# Designing a nanobody against the thioredoxin domain of CDSP32

The target is the thioredoxin domain of CDSP32, a chloroplast thioredoxin-like protein from Arabidopsis thaliana. The binder is a nanobody (VHH) of 118 residues.

Target sequence: HEEEGIEPDQLMGDVLYYGDNHSAVVQLHGRPDVEKLIDENRTGGKLIVLDVGLKHCGPCVKVYPTVLKLSRSMSETVVFARMNGDENDSCMEFLKDMNVIEVPTFLFIRDGEIRGRYVGSGKGELIGEILRYSGV

Starting nanobody: QVQLVESGGGLVQAGGSLRLSCAASRSDISLSSMGWYRQAPGKQRELVADIFSGGRTRYADSVKGRFTIARDNAKNTAYLQMNSLKPEDTAVYYCNAFQFEGTGLLLWGQGTQVTVSS

The predicted pose of the binder on its target:
């Protein structure tokens, strides 16, 4: 039920309306938000998984329920965040700086450094990459 | 299938000016940004200037104050006015843009040579 009825235009840079529990995925609205999140997690060993997409992106919409589920089940070791690259110029500048040329792209950040990325919307592949970069 | 067509390069003496143009082959699509990178022989491609659809611009430090980027959203065309050119500005200039159609797509032009003689 939670995955049905979501259309790309219903995601217009905002949180999904499955309910009020979007607080598990940090919503980022520009480069300053990304920098703050990285600084807040520079120590402590948590992996940041940053889901980079666009407002109108079918594959982004289809993988997002998996991101929501993981954000709750892995909250002790992983911080999940979401950015719509086309929300504003600051977001698009971030995408260009990170050489994000296809969406969705998941950036894996730990100890203040980008450790890798996964480009795609495969549920099993995403989980595998998260476990790989979690290292623990 | 959108192509970027660059023009305006050439040979100019130091202190001179050139104006580069970059036009998308279609005007019916949204481009979130347009801009230029440059690459001199034996060097990596570097950002020169970007302009985003909301009007934000950015410039490499080496060109700030000398180069100005502008765009005409109706034509999906960007312009780079290059003033006070120096020999170190000699490079191939590549325009780029993002397309907003579902998944993001980064587009590159074929490049235009700018040569600044002393």
């Amino acid at each position: 039920h939670e995955e049905e009825g979501i259309e790309p235009d219903q995601l217009m840079g905002d949180v999904l309306y499955y309910g009020d529990n979007h607080s598990a995925v940090v919503q980022l609205h520009g480069r300053p938000d990304v920098e703050k999140l990285i600084d807040e997690n520079r120590t402590g060993g948590k992996l940041i998984v940053l889901d980079v997409g666009l407002k109108h992106c079918g594959p982004c919409v289809k993988v997002y329920p998996t991101v929501l589920k993981l954000s709750r089940s892995m909250s002790e070791t992983v911080v999940f965040a979401r950015m719509n690259g086309d929300e504003n110029d600051s977001c698009m500048e971030f995408l260009k700086d990170m050489n994000v040329i296809e969406v969705p792209t998941f950036l894996f950040i730990r100890d203040g450094e980008i450790r890798g990325r996964y480009v795609g919307s495969g549920k099993g592949e995403l989980i595998g990459e998260i476990l790989r970069y979690s290292g623990v | 299938q959108v192509q970027l067509v660059e023009s305006g390069g050439g040979l100019v003496q130091a202190g001179g000016s050139l104006r580069l143009s970059c036009a998308a082959s279609r005007s019916d699509i949204s481009l979130s940004s347009m801009g230029w990178y440059r690459q001199a022989p034996g060097k990596q491609r570097e950002l020169v200037a970007d302009i985003f659809s909301g009007g934000r611009t950015r410039y490499a430090d080496s060109v700030k104050g000398r180069f100005t980027i502008a765009r005409d959203n109706a034509k999906n065309t960007a312009y780079l006015q290059m003033n006070s050119l120096k020999p170190e500005d000699t490079a191939v200039y590549y325009c780029n843009a993002f397309q907003f159609e579902g998944t993001g797509l980064l587009l590159w032009g074929q490049g235009t040579q700018v040569t600044v003689s002393s």

Numbering runs sequentially along each chain rather than following an antibody scheme. Target residues are always labelled as such, and all others belong to the binder.

The site centres on a helical stretch of the target that displays acidic D89, E93 and D97, hydrophobic M92 and basic K96, with I101 on an adjoining loop. Of the nanobody's three binding loops, CDR2 faces the acidic residues, CDR3 lies against target M92 and I101, and both join CDR1 around target K96.

Every structure and effect described here is computed rather than measured, with outcomes based on a prediction model's score for the interface. Each candidate is made from the current lead, initially the starting nanobody, and compared with it.

## 1. D50S + F98I

D50 in CDR2 forms a salt bridge with target K96, while F98 in CDR3 rests against target M92 and K96. The predicted effect is strongly negative. The model cannot place this candidate reliably. Losing the charge, the aromatic ring or both may be responsible.

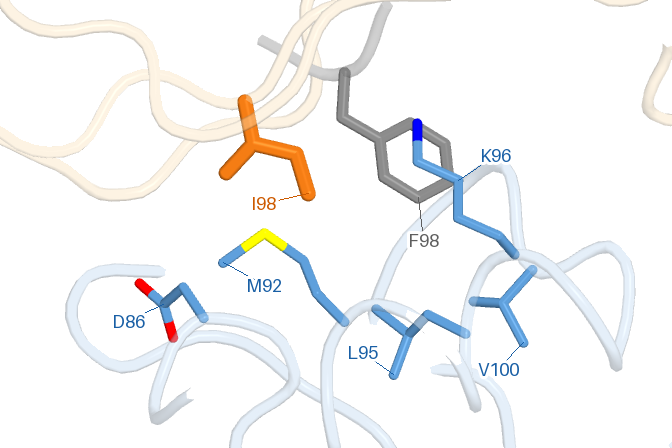
F98I near target M92, L95 and K96, with the old side chain in gray, the new one in orange and target residues in blue. In every panel, a dashed line is a polar contact in that particular model; the text counts only contacts that most of the models share.

## 2. G55L + R58L

In CDR2, the G55 backbone hydrogen-bonds to target D89, and R58 forms salt bridges with target E93 and D97. The candidate is inferior by the score, and its binding geometry is uncertain. Leucine cannot replace arginine's charge and might also strain a glycine turn, but the pair does not separate these explanations.

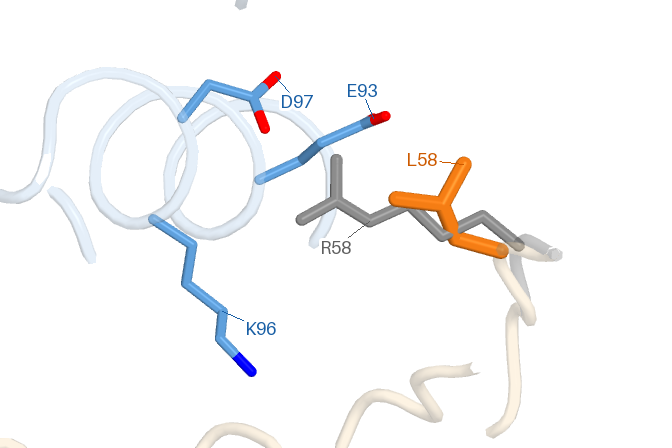
R58L laid onto the earlier design's pose, beside target E93, K96 and D97.

## 3. R58S + G102T

R58 pairs with target E93 and D97, whereas G102 in CDR3 only grazes target L54, H56, C57 and V103. Predicted affinity is much lower. No dependable complex emerges. Serine is probably too short and neutral to stand in for arginine, though the threonine may contribute too.

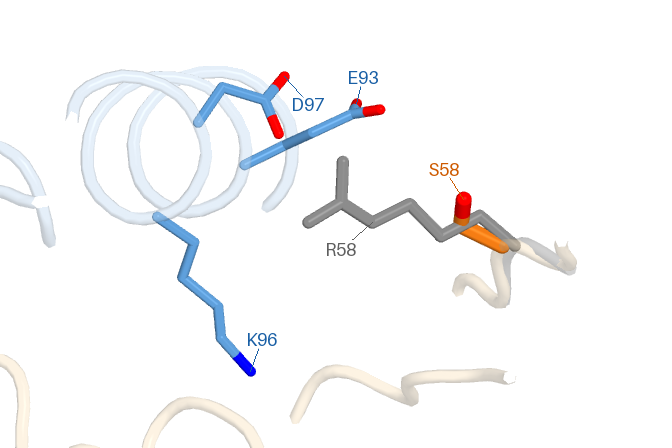
R58S overlaid on the earlier pose, with target E93, K96 and D97.

## 4. D50N

This substitution keeps the approximate shape of D50, the partner of target K96, while removing its charge. By the score, the result is far inferior. Its placement is unresolved, but such a large response to so small a change suggests that the negative charge itself matters.

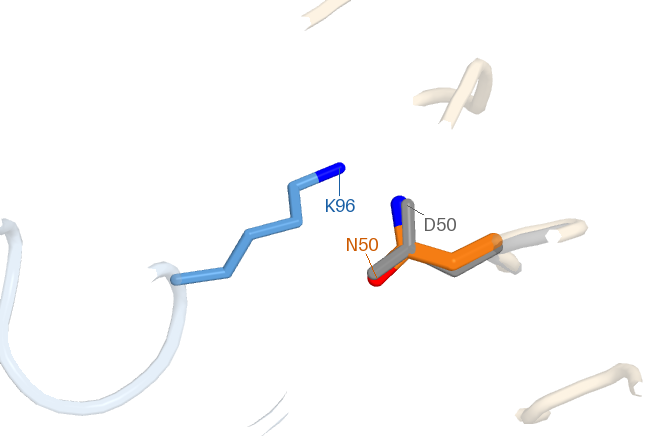
D50N superimposed on the earlier pose, next to target K96.

## 5. F52R + G102A

F52 in CDR2 lies across target D89, M92 and E93, and G102 makes only glancing contact. The predicted effect is large and negative, leaving no trustworthy pose. Arginine might seem suited to acidic neighbours, yet it plausibly covers the helix less well than a flat ring. The alanine's share is unknown.

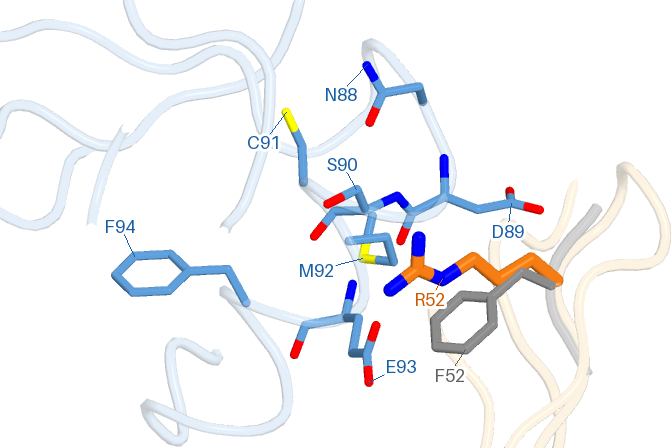
F52R placed on the earlier pose, among target D89, M92 and E93.

## 6. S33Y

S33 in CDR1 hydrogen-bonds to target K96. With tyrosine here, predicted affinity is far lower. The model finds no convincing arrangement. Both side chains carry a hydroxyl, so the likely problem is bulk in a space already surrounded by D50, N96 and F98.

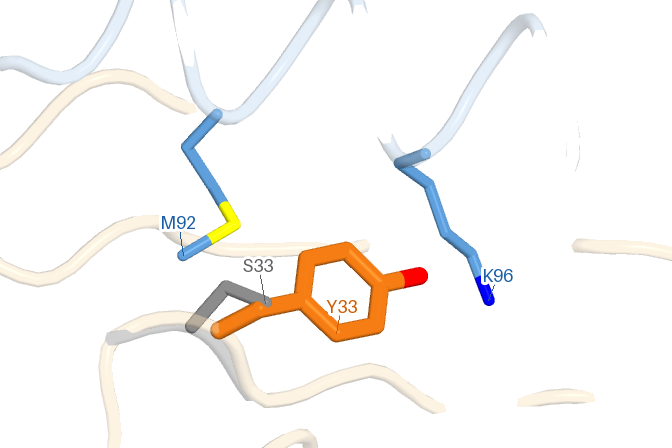
S33Y beside target M92 and K96.

## 7. S53Y

S53 in CDR2 just brushes target D89. The predicted effect is neutral, and the current lead stays. Tyrosine makes equally little contact, suggesting that this position offers room but little to grip. Elsewhere, target K96 loses its packing with D50 and its hydrogen bond with N96, without evident cost.

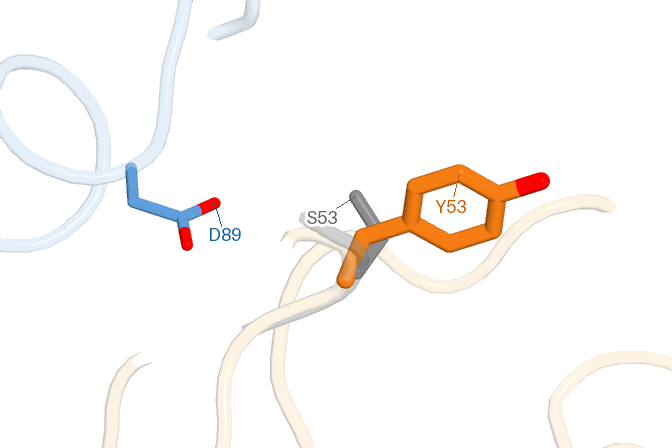
S53Y near target D89.

## 8. Q99K + F100L

Neither Q99 nor F100, both in CDR3, touches the target consistently. Predicted affinity is higher, and this candidate becomes the current lead. K99 forms a salt bridge with target D86 and lies against target M92, while L100 still lacks a stable partner. The same D50 and N96 contacts lapse as with S53Y. The new charge pair is a plausible source of the gain, although neither substitution is tested alone.

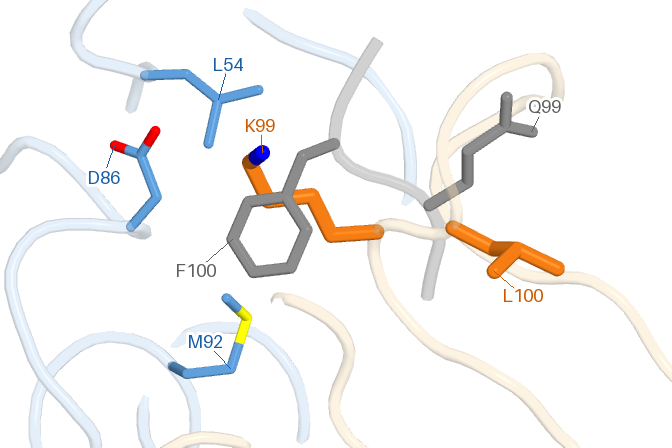
Q99K + F100L near target L54, D86 and M92, with the old binder laid onto the new pose.

## 9. F98D

In the current lead, F98 nestles against target M92, L95, K96 and V100. The aspartate candidate is markedly inferior by the score and cannot be positioned with confidence. A short, charged side chain probably leaves this largely nonpolar patch unfilled and is costly to take out of water.

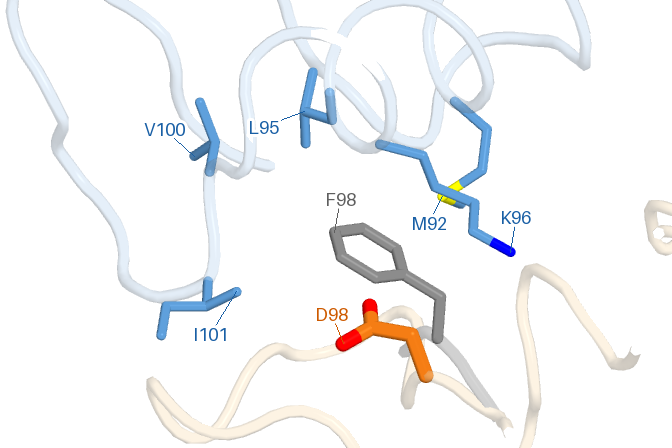
F98D overlaid on the earlier pose, facing target M92, L95, K96 and V100.

## 10. R56S

R56 in CDR2 forms a salt bridge with target E93 and meets target D89 through packing and a backbone hydrogen bond. The predicted effect is positive, so R56S is carried forward. Serine keeps those contacts with target D89 and adds a side-chain hydrogen bond to it. The salt bridge goes, as does the bond from S33 to target K96. A short hydrogen-bond donor may be worth more here than a flexible arginine, given that R58 already serves target E93.

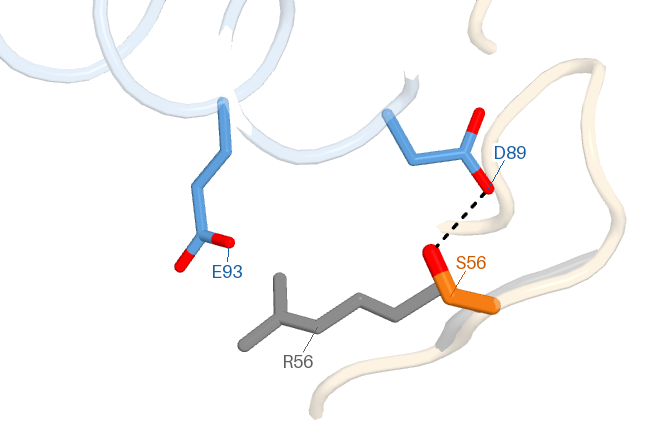
R56S with target D89 and E93.

## 11. R58Q

R58 leans on target E93 and pairs its charge with target E93 and D97. Glutamine leaves predicted affinity much lower. It scarcely reaches either acid, while L105 trades packing on target E102 for a backbone hydrogen bond with target I101. This isolated substitution supports the inference that position 58 needs length and positive charge.

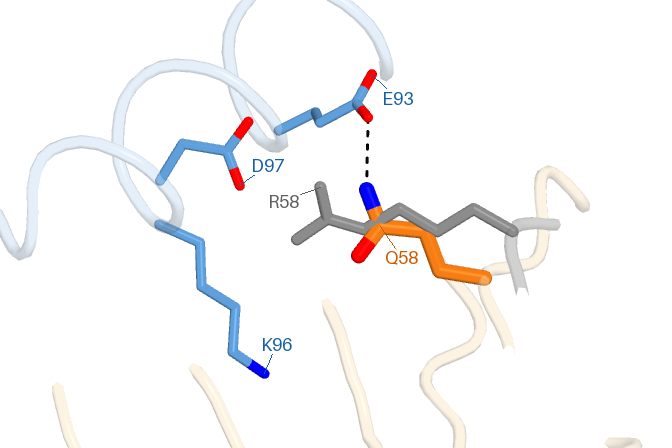
R58Q facing target E93, K96 and D97.

## 12. G102V

G102 has no persistent target contact in the current lead. The valine candidate is superior by the score and takes over as the current lead. V102 sits against target C57, P59 and V103, and its backbone hydrogen-bonds to that of target V103. Among other shifts, L100 reaches target L54, F98 exchanges target M92 for target I101, and S33 regains its bond to target K96. Valine probably helps by anchoring CDR3 on an additional hydrophobic patch.

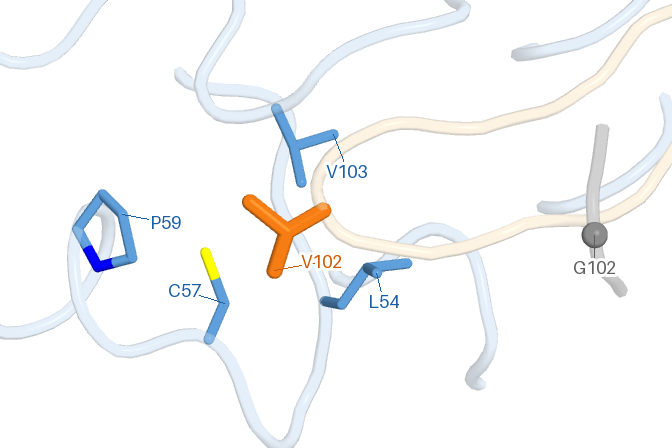
G102V near target C57, P59 and V103, with the old binder laid onto the new pose.

## 13. E101G

E101 in CDR3 lightly touches target L54, I101 and V103. Predicted affinity is essentially unchanged, and the substitution is not kept. G101 makes backbone hydrogen bonds with target I101 and V103, but V102 loses its own to target V103. The loop appears to swap comparable contacts, with the glutamate side chain contributing little.

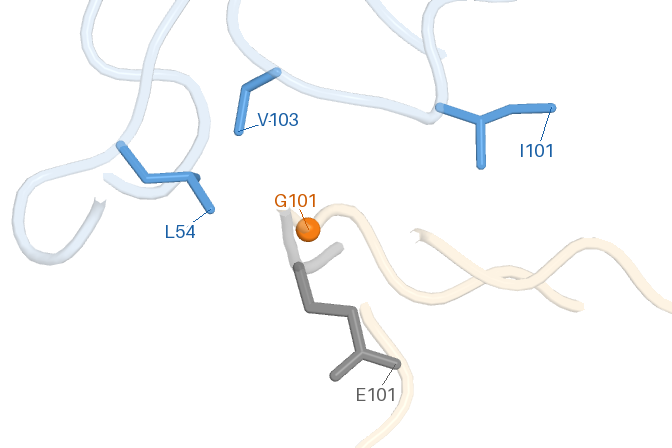
E101G alongside target L54, I101 and V103.

## 14. F98W + V102L

F98 now contacts target L95, K96 and I101, and V102 contacts target C57, P59 and V103. The candidate is about level by the score, so the current lead stands. W98 covers target M92, L95 and K96 and hydrogen-bonds to the backbone of target V100. L102 retains only target P59, and G104 loses a backbone bond to target I101. A gain and a loss may cancel, or both substitutions may be nearly neutral.

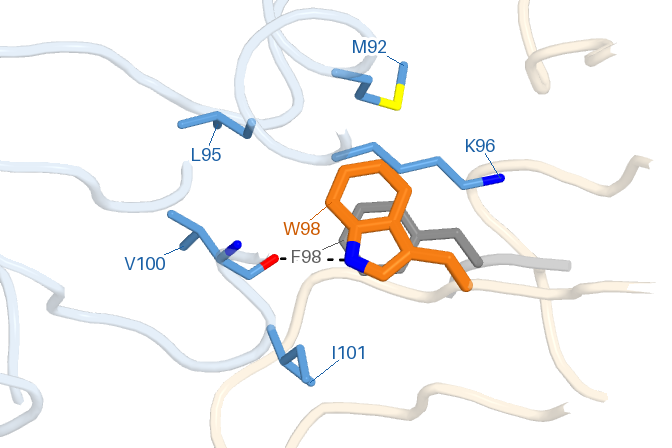
F98W among target M92, L95, K96, V100 and I101.

## 15. G54Y

G54 in CDR2 hydrogen-bonds through its backbone to target D89. The predicted effect is negligible, and glycine stays. Tyrosine preserves that bond, adds one to the backbone of target D86, and spreads over target E87, N88, D89 and M92. Meanwhile F98 loses target L95 and I101, which may offset the additions. More contact at one position need not improve the whole interface.

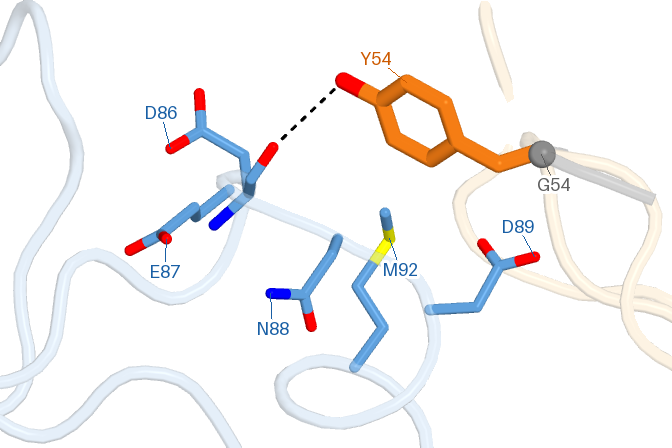
G54Y with target D86, E87, N88, D89 and M92.

## 16. S32N + F98W

S32 in CDR1 touches target M92, and F98 lies against target L95, K96 and I101. Predicted affinity is higher, and both substitutions enter the current lead. N32 still touches target M92. W98 again covers target M92, L95 and K96 and bonds to the backbone of target V100. L100 shifts from target D86 and L95 to target V100, I101 and V103, while V102 loses its backbone bond.

Tryptophan's ring NH, which phenylalanine lacks, may help. However, F98W also appears in a neutral pair, and neither substitution is isolated, so the credit belongs to the combination.

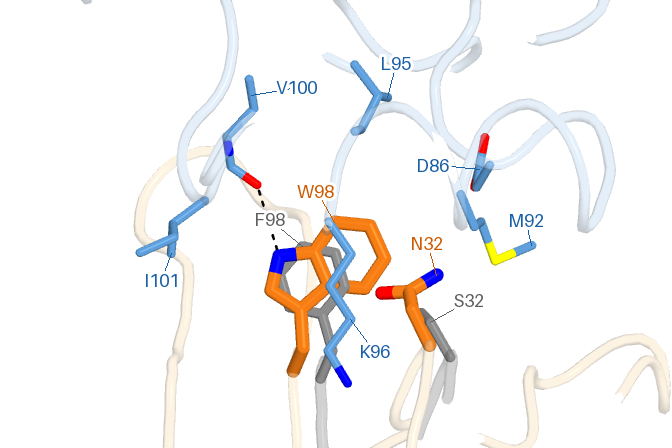
S32N + F98W near target M92, L95, K96 and V100.

## 17. F52I + R58H

F52 covers target D89, M92, E93 and K96. R58 bridges target E93 and D97, despite the nearby positive charge of target R31. The predicted effect is sharply negative. I52 keeps the ring's partners except target K96, H58 makes no lasting contact, and N96 loses its hydrogen bond to target K96. Histidine is shorter than arginine and mostly neutral, so the missing salt bridges are a likely cause, though F52I may add to the cost.

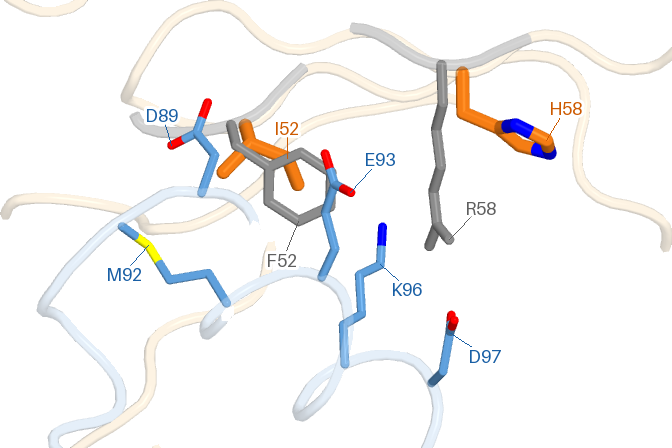
F52I + R58H facing target D89, M92, E93, K96 and D97.

## 18. F52W + G104N

F52 rests on the target helix, while G104 in CDR3 skims target I101 and E102. This pair is far inferior by the score. W52 keeps the same partners, and N104 gains hydrogen bonds to the backbones of target V100 and I101. However, the salt bridges from D50 to target K96 and from R58 to target E93 disappear, along with the W98 hydrogen bond. Either larger residue could be displacing interactions more valuable than those gained.

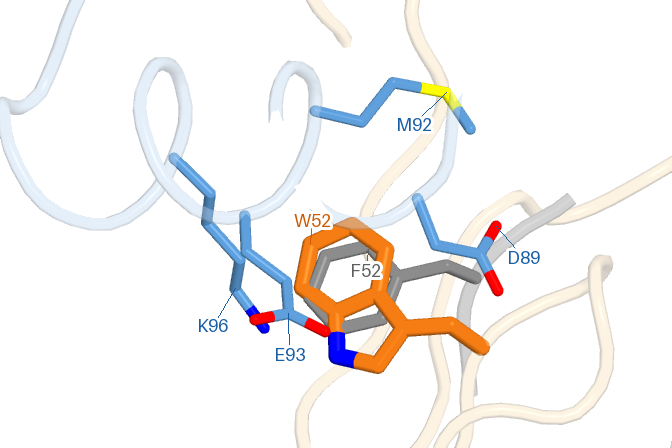
F52W against target D89, M92, E93 and K96.

## The resulting design

The best design overall is candidate 16, which carries S32N + R56S + F98W + Q99K + F100L + G102V. Its predicted affinity is far higher than that of the starting nanobody, and its interface is modelled with confidence.

Final nanobody: QVQLVESGGGLVQAGGSLRLSCAASRSDISLNSMGWYRQAPGKQRELVADIFSGGSTRYADSVKGRFTIARDNAKNTAYLQMNSLKPEDTAVYYCNAWKLEVTGLLLWGQGTQVTVSS

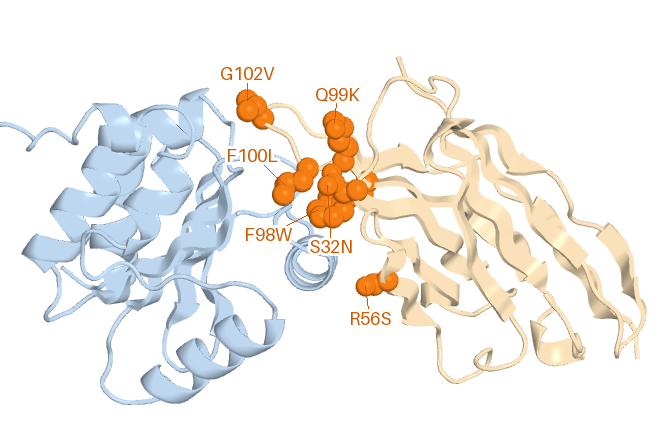
The whole final complex, with the target in pale blue, the binder in pale orange and side chains that differ from the start as orange spheres.

## What this target wants from a binder

Along the target helix, the predictions favor precisely placed charges: aspartate at binder position 50 for target K96, and arginine at 58 for target E93 and D97. They also favor small polar residues, with serine at 33 for target K96 and at 56 for target D89, which the backbone of binder positions 54 to 56 also holds. Phenylalanine remains the choice at 52, although its replacements are tested only in pairs.

In CDR3, the predictions favor hydrophobic packing: an aromatic ring at 98 over target M92, L95 and K96, and a nonpolar side chain such as valine at 102 against target P59. L100 and L106 add cover around target I101. W98 is supported together with N32, and L100 together with K99, whose salt bridge is absent from the final model.

The changes to avoid are neutralizing 50 or 58, putting a bulky ring at 33 and placing an acid at 98. Positions 53, 54 and 101 tolerate the substitutions tried, without predicted benefit. New contacts appear worthwhile only when the salt bridges of D50 and R58 survive.